Scientist: The target is a bacterial lactonase family protein, with this sequence: MTISDADARPRAVLGYLPDGTTNLVFADAQGTSRAVVGVEPDGSTHALFSDRAGKIRTLVGVGADGVPSVSVLNENQGGGSPEAP

The starting nanobody, numbered sequentially along its chain, is: QVQLQESGGGLVQAGGSLRLSCAASGITSDNYVMAWYRQTPGKQRERIAIIFDEGHTQYVDSVKGRFTISRDDAKNTMYLQMNSLIPEDTAVYYCNLLVLSPFQLRLFWGRGTQVTVSS

This is the structural model for those sequences.
């Protein structure tokens, strides 16, 4: 299922793939995927948000094992990696 | 077809170091997140490190300061440098890839590589 804007550009796509993947993807007018929610073939779930350049900035989910995860990127690194110069 | 190839596992003495690699092939998008998971028998698989496409990283507390995740985007390869290993690090280590394409989000797993830390 595809929802398009006035210029026939895809803006929302609800997809079911042969491998069992199901996601709802929202794209901006440049065709960049900006928000996604979905279920993967292994039963895990994810919600993902990217910026205008397509960089993933927020990723939340629950693994197939039931373990939740949250990753939110700010202007600096997360998770304790060495700082970039 | 995205495929993940892990390497670098093996047997190492406590206090030692090991470097794992995960090479990804068949990726058609620049937007992917890579992670390392590990699993001991009888326990749930645990994400221990994650690296984003701009190089931001996050670690669980049990490996912070000892493990370093990195990526080489020219080779579509992720690395896990494991230092100061302890027997509790013994596990199967899996690489994990989450790929964002224009209208799909896809999850891929490697087959795993065994790391065994002995005293």
């Amino acid at each position: 299922m595809t929802i398009s804007d006035a210029d026939a550009r895809p803006r929302a796509v609800l997809g079911y793939l042969p491998d069992g993947t199901t996601n709802l993807v929202f794209a901006d007018a440049q065709g960049t995927s900006r928000a996604v929610v979905g279920v993967e073939p292994d039963g895990s779930t994810h919600a993902l948000f990217s910026d205008r350049a397509g960089k993933i900035r927020t990723l939340v989910g629950v693994g197939a094992d039931g373990v939740p995860s949250v990753s939110v990127l700010n202007e600096n690194q997360g998770g304790g990696s060495p700082e970039a110069p | 077809q995205v495929q993940l190839q892990e390497s670098g596992g093996g047997l190492v003495q406590a206090g030692g170091s090991l470097r794992l690699s995960c090479a990804a092939s068949g990726i058609t998008s620049d937007n992917y997140v890579m992670a390392w998971y590990r699993q001991t028998p009888g326990k749930q698989r645990e994400r221990i490190a994650i690296i984003f496409d701009e190089g931001h990283t996050q670690y669980v507390d049990s490996v912070k300061g000892r493990f370093t995740i990195s990526r080489d985007d020219a080779k579509n390869t992720m690395y896990l440098q494991m230092n100061s290993l302890i027997p509790e690090d013994t596990a199967v280590y899996y690489c994990n890839l989450l790929v964002l394409s224009p209208f799909q989000l896809r999850l891929f797993w490697g087959r795993g590589t065994q790391v065994t830390v002995s005293s």

Colleague: All the structures and binding outcomes we discuss are computed, not measured.

Scientist: Suppose the binder's CDR3 takes the replacement p.Leu100Thr. What happens to predicted binding?

Colleague: It decreases. Leu100 rests against the target's Ser33 and Ile56, whereas the threonine variant has no reliably modelled binding position. A shorter, more polar side chain probably fills that spot poorly. The starting design remains the current lead.

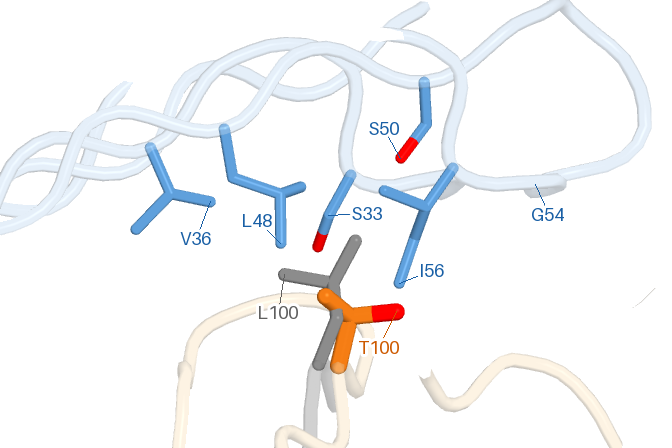
The replacement p.Leu100Thr near target Ser33 and Ile56, with the old side chain gray, the new one orange and target residues blue. Throughout, dashed lines are the polar contacts of just the one model drawn; the text follows the consensus of the predictions, so the two can differ.

Scientist: True or false: p.Phe103Tyr, also in CDR3, strengthens binding.

Colleague: True, predicted binding improves, and this becomes the current lead. Tyrosine keeps the ring's contacts with target Pro10, Val13 and Ala27, loses Val25, and gains a backbone hydrogen bond to target Ser33. That bond doesn't use the new hydroxyl, so the benefit may come from how the loop settles.

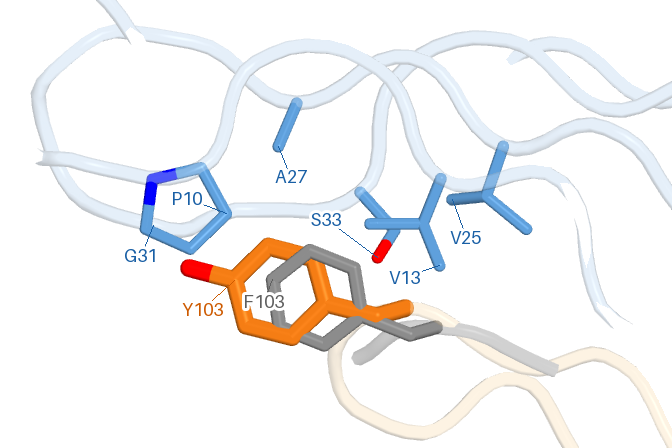
The replacement p.Phe103Tyr with target Pro10, Val13, Val25, Ala27 and Ser33.

Scientist: Claim: a variant with p.Glu54Asp in CDR2 and p.Arg106Tyr in CDR3 binds about as well as the current lead. True or false?

Colleague: True, they are predicted to bind about equally. The shorter acid preserves the salt bridge to target Arg57. Tyr106 still lies against target Leu17 but cannot pair with Asp19 as arginine does, which suggests that bridge is dispensable. Neither replacement is kept.

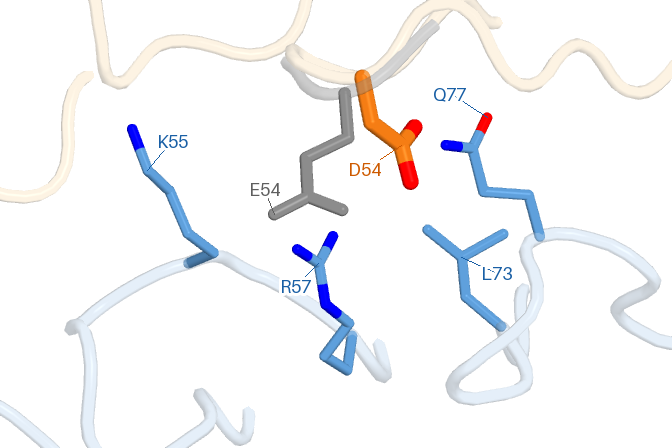
The replacement p.Glu54Asp with target Lys55 and Arg57.

Scientist: Should p.Phe52Leu in CDR2, with p.Leu100Met, p.Tyr103Arg and p.Gln104Ile in CDR3, be considered a gain-of-binding variant?

Colleague: No, the predicted loss is large, and the variant is dropped. In the current lead, Phe52 covers target Ile56, Ser71 and Leu73, Leu100 reaches Leu48, Tyr103 occupies its nonpolar patch, and Gln104 meets Leu17. The variant yields no trustworthy complex. Removing both rings could be costly, but no single replacement can be blamed.

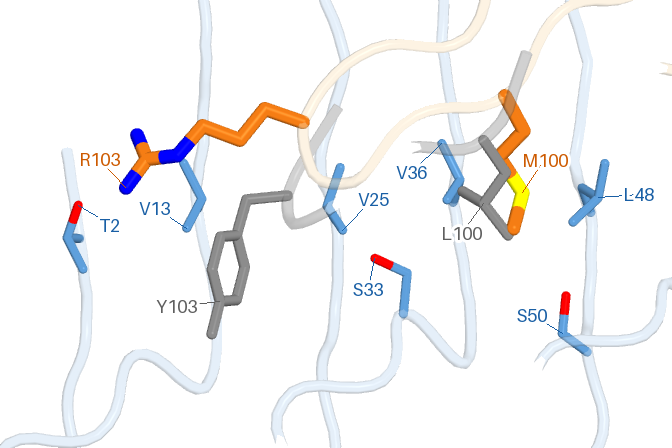
The replacements p.Tyr103Arg and p.Leu100Met with target Val13, Val25, Ser33 and Leu48.

Scientist: Gain, loss or no change from p.Leu98Arg with p.Leu107Ile, at opposite ends of CDR3?

Colleague: A predicted gain, and both enter the current lead. Leu98 lies against target Leu59, while Arg98 forms a salt bridge with target Glu40. Ile107 stays against Glu40 but leaves His46, and the binder's Arg106 loses its bridge to target Asp19. The new charge pair is a plausible cause, though this variant doesn't separate the replacements.

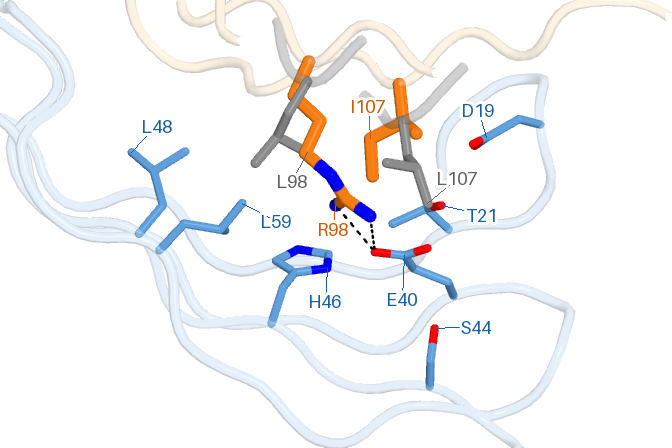
The replacements p.Leu107Ile and p.Leu98Arg with target Glu40, His46 and Leu59.

Scientist: Does p.Arg106Phe in CDR3 leave binding unchanged?

Colleague: Yes, essentially unchanged in the prediction. Arg106 now only grazes target Leu17, and phenylalanine finds no lasting partner. As with tyrosine earlier, this position seems to matter little. Arginine stays.

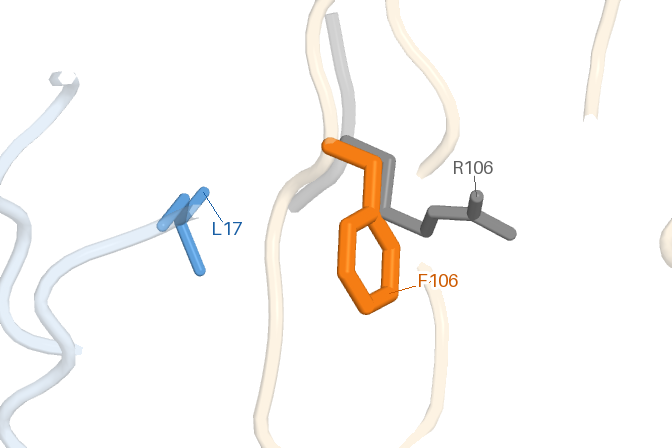
The replacement p.Arg106Phe beside target Leu17.

Scientist: Suppose CDR2 takes p.Thr57Gly. What happens to binding?

Colleague: Predicted binding increases greatly, making this the current lead. Neither residue holds a steady contact with the target, so direct contacts don't explain it. Nearby, the binder's Ile50 gains target Ser71, Phe52 gains target Arg57, and Gln58 hydrogen-bonds to the backbone of target Val72, while His56 pulls away from Leu73 and Gln77. Glycine allows backbone angles that threonine disfavors, which may let CDR2 sit better.

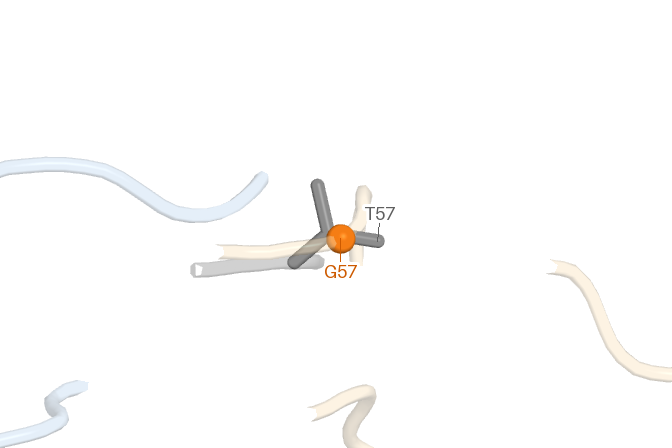
The replacement p.Thr57Gly, with no target residue close enough to be drawn.

Scientist: True or false: p.Val33Ile in CDR1 strengthens binding.

Colleague: False; predicted binding is essentially unchanged. Valine only brushes target Ile56, while the longer isoleucine presses against both Ile56 and Leu59. The binder's Glu54 loses its salt bridge to target Arg57, perhaps offsetting the extra packing. The current lead stands.

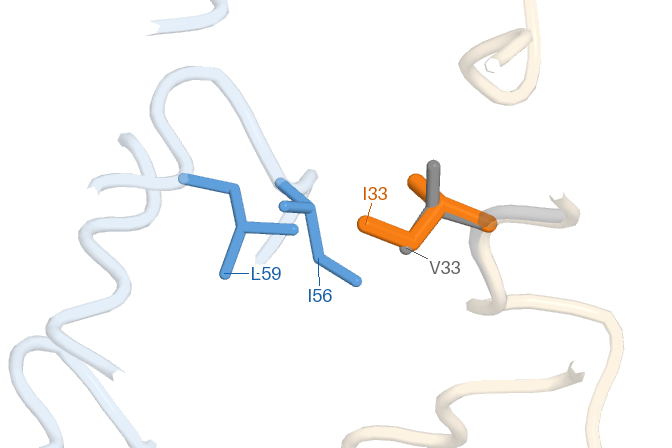
The replacement p.Val33Ile with target Ile56 and Leu59.

Scientist: Claim: the CDR2 variant p.His56Asn and the current lead bind about equally. True or false?

Colleague: True, according to the prediction. Histidine skims target Gly78 and Gly79, and asparagine skims Gln77. Trading one glancing polar contact for another apparently does little, and histidine is retained.

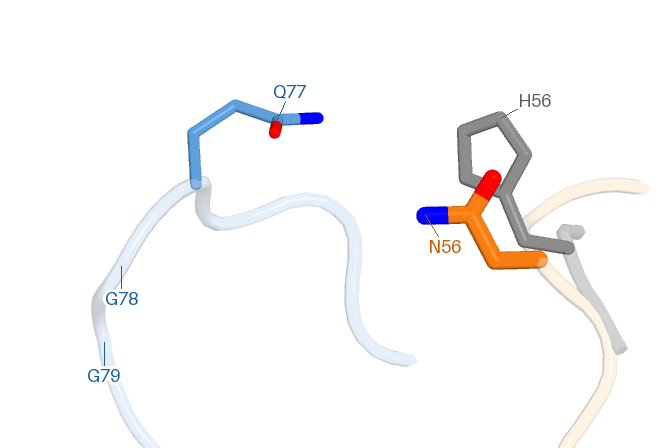
The replacement p.His56Asn near target Gln77, Gly78 and Gly79.

Scientist: Should p.Ile50Val and p.Asp53Tyr in CDR2, with p.Arg98Glu and p.Tyr103Trp in CDR3, count as a gain-of-binding variant?

Colleague: No, it is predicted to lose a great deal and is set aside. Val50 scarcely reaches target Ser71, and Tyr53 merely leans on target Lys55 where aspartate forms a salt bridge. Glu98 loses the bridge to target Glu40, now sharing its charge. Trp103 still covers the nonpolar patch but lacks the backbone bond to target Ser33. The lost charge pairs are likely contributors, though not isolated here.

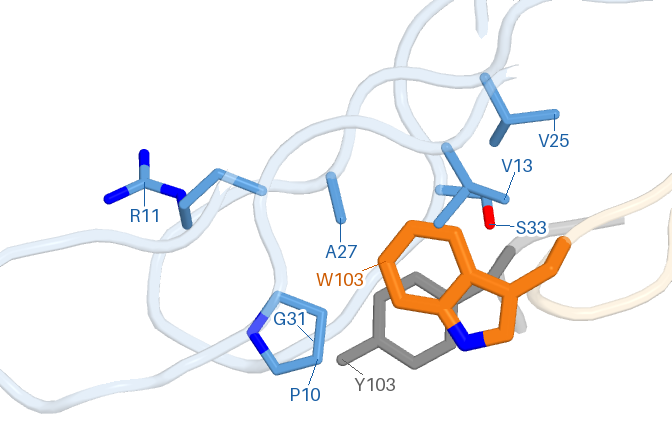
The replacement p.Tyr103Trp with target Pro10, Val13, Val25, Ala27 and Ser33.

Scientist: Gain, loss or no change from p.Ile50Tyr in CDR2?

Colleague: A predicted loss, so isoleucine stays. Both side chains touch target Ser71. With tyrosine, however, the binder's framework Arg47 shifts its hydrogen bond from Ser71 to Ser69, Glu54 loses target Arg57, and Arg98 leaves target Leu59. The bulky ring may disturb its neighbours, despite new contacts between the binder's Asn31 and target Ile56.

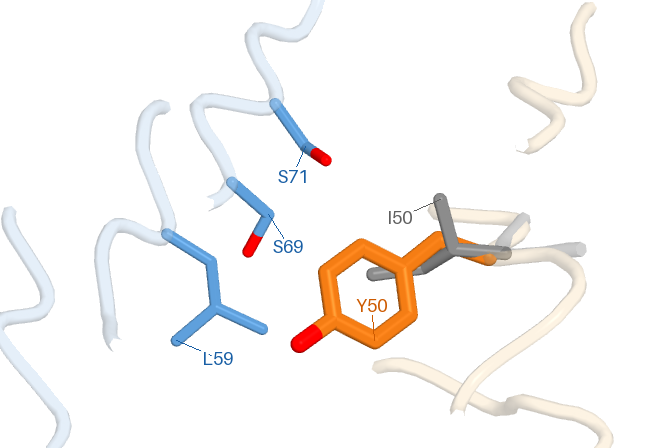
The replacement p.Ile50Tyr with target Leu59, Ser69 and Ser71.

Scientist: Does p.Arg98Tyr in CDR3 leave binding unchanged?

Colleague: No, predicted binding goes down. Tyrosine keeps target Leu59, adds His46 and hydrogen-bonds to Glu40, but it cannot form arginine's salt bridge. The binder's Glu54 also loses its bridge. I infer that a neutral hydrogen bond is a poor substitute for positive charge beside Glu40. Arginine remains.

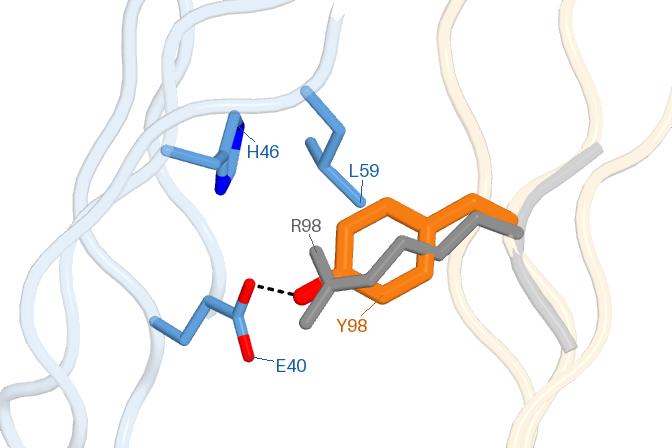
The replacement p.Arg98Tyr with target Glu40, His46 and Leu59.

Scientist: Suppose p.Gln58His in CDR2 joins p.Tyr103Thr, p.Gln104Phe and p.Leu105Gln in CDR3. What happens to binding?

Colleague: Predicted binding falls sharply, with no dependable docked arrangement, and nothing is carried forward. In the current lead, Gln58 bonds to the target's Val72 backbone and Gln104 meets Leu17. Tyr103 covers its patch, and Leu105 nestles against target Val36, His46 and Leu48. Polar side chains probably suit those largely nonpolar sites badly, but the individual effects are unknown.

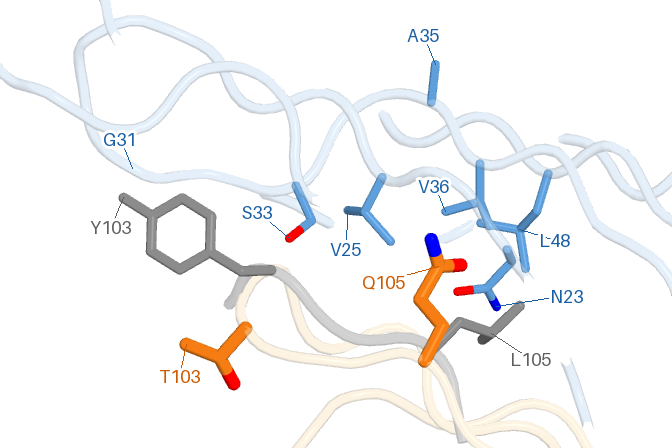
The replacements p.Leu105Gln and p.Tyr103Thr, laid onto the current lead's pose, near target Val25, Ser33, Val36 and Leu48.

Scientist: True or false: p.Asn31Met and p.Tyr32Phe in CDR1, p.Phe52Trp in CDR2 and p.Leu105Tyr in CDR3 together strengthen binding.

Colleague: False; computed binding hardly moves, and the current lead holds. Met31 trades a hydrogen bond to the target's Gly54 backbone for packing against Gly54 and Lys55. Phe32 gives up a faint touch on target Ile56. Trp52 covers much the same surface as phenylalanine, while Tyr105 keeps leucine's partners and adds a backbone bond to target Asn23. Larger rings seem tolerated at both sites, unless gains and losses cancel.

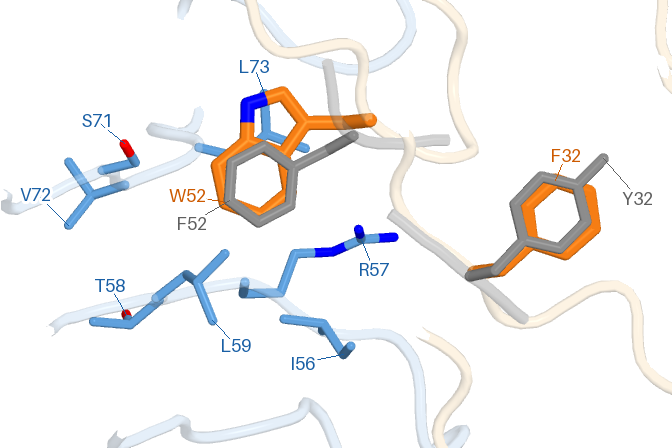
The replacements p.Phe52Trp and p.Tyr32Phe with target Ile56, Arg57, Ser71, Val72 and Leu73.

Scientist: Claim: the CDR3 variant p.Ser101Asn binds about as well as the current lead. True or false?

Colleague: True, the predictions are about equal. Both residues hydrogen-bond to target Ser33 through their backbone, so the side chain probably matters little. Serine is kept.

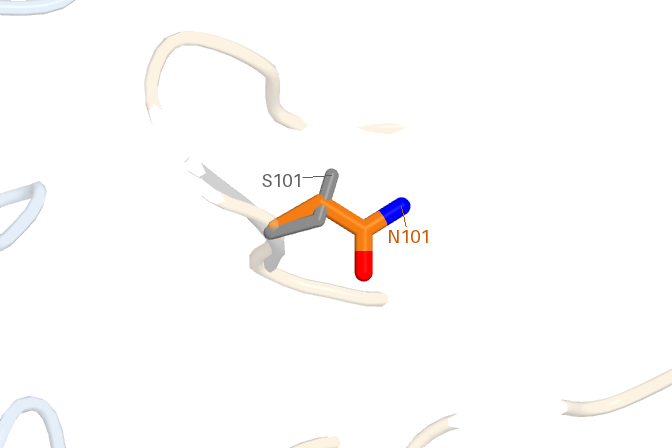
The replacement p.Ser101Asn, with no target residue near enough to be drawn.

Scientist: Should p.Val33Ile in CDR1, with p.Ile50Leu, p.Gly55Thr and p.His56Asn in CDR2, be considered a gain-of-binding variant?

Colleague: Yes, it gains predicted binding and becomes the current lead. Ile33 sits more firmly on target Ile56, Leu50 moves from target Ser71 to Leu59, and Asn56 now rests on target Leu73. Thr55, like the glycine, is barely in contact, and the binder's Glu54 loses its salt bridge. Ile33 and Asn56 are each neutral alone, so the gain may come from the other replacements or the combination, perhaps through closer nonpolar packing.

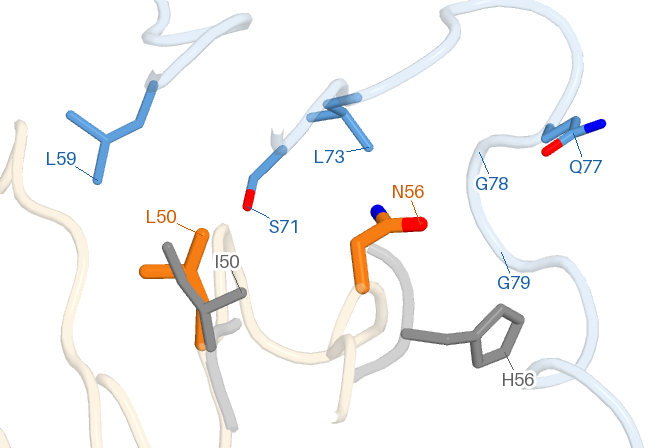
The replacements p.His56Asn and p.Ile50Leu with target Leu59, Ser71, Leu73 and Gln77.

Scientist: Gain, loss or no change from p.Tyr32Thr in CDR1 with p.Asp53Asn in CDR2?

Colleague: No predicted change, and neither is adopted. Position 32 only brushes target Ile56 either way. Neutral Asn53 gives up the salt bridge to target Lys55, while the binder's Asn31, Arg47 and Leu50 pick up contacts. That bridge appears expendable, or at least easily compensated.

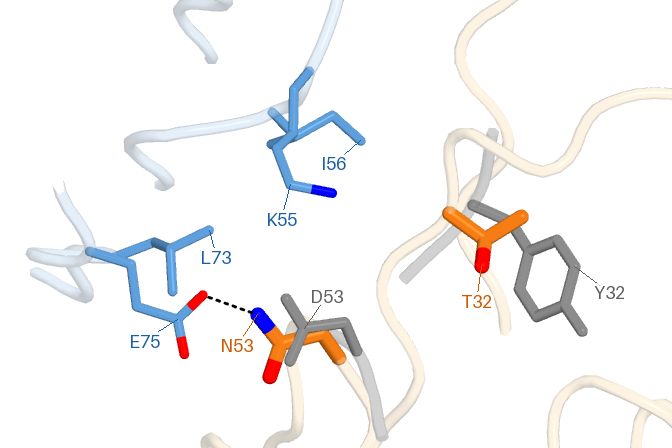
The replacements p.Asp53Asn and p.Tyr32Thr with target Lys55, Ile56 and Leu73.

Scientist: Does p.Arg98Pro in CDR3 leave binding unchanged?

Colleague: No, predicted binding goes down, and arginine stays. Proline loses the salt bridge to target Glu40 and hardly reaches Leu59. It also constrains the backbone, which might explain why the binder's Tyr103 loses target Gly31. Together with the tyrosine variant, this points to a need for positive charge here.

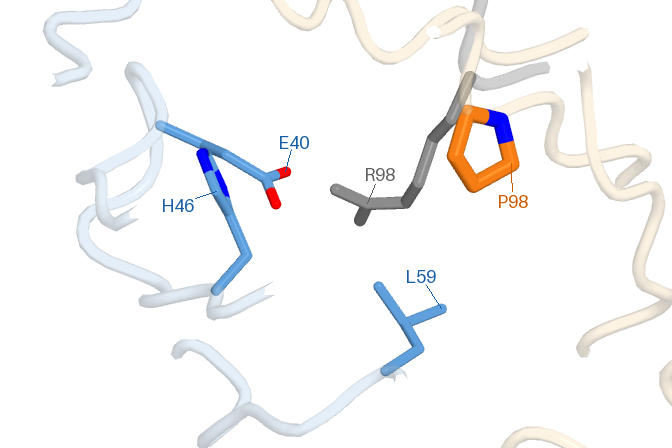
The replacement p.Arg98Pro with target Glu40, His46 and Leu59.

Scientist: Which design is best overall?

Colleague: The one carrying p.Val33Ile, p.Ile50Leu, p.Gly55Thr, p.His56Asn, p.Thr57Gly, p.Leu98Arg, p.Phe103Tyr and p.Leu107Ile. It has a confidently modelled interface and is predicted to bind far better than the start. Its sequence is: QVQLQESGGGLVQAGGSLRLSCAASGITSDNYIMAWYRQTPGKQRERIALIFDETNGQYVDSVKGRFTISRDDAKNTMYLQMNSLIPEDTAVYYCNLRVLSPYQLRIFWGRGTQVTVSS

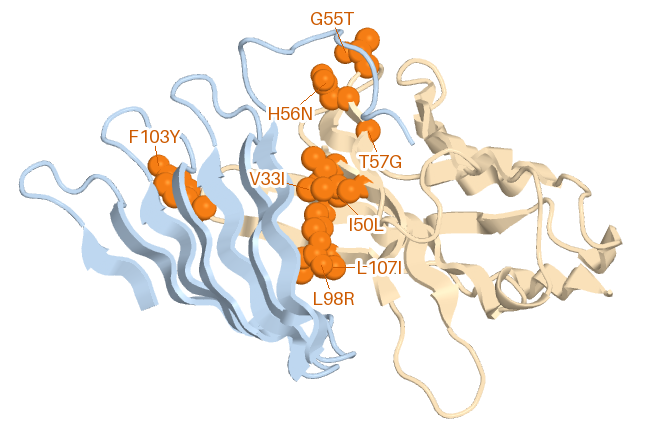
The whole final complex, with the target pale blue, the binder pale orange and side chains that differ from the start as orange spheres.

Scientist: So what does this target want from a binder?

Colleague: In CDR3, the predictions favor Arg98 paired with target Glu40, Leu100 against target Leu48 and Ile56, and Tyr103 over target Pro10, Val13 and Ala27. They also favor a sizeable hydrophobic side chain at 105, against target Val36 and Leu48, with backbone bonds tying the loop to target Asn23 and Ser33.

In CDR2, they favor glycine at 57, an aromatic ring at 52 spanning target Ile56 to Leu73, and leucine or isoleucine at 50. Binder positions 32, 101 and 106 look tolerant, and the salt bridges from 53, 54 and 106 seem optional.

They argue against removing the positive charge at 98, putting threonine at 100, or crowding 50 with tyrosine. Trading the hydrophobic side chains at 103 and 105 for polar or charged ones also looks risky, though that evidence comes only from combined replacements.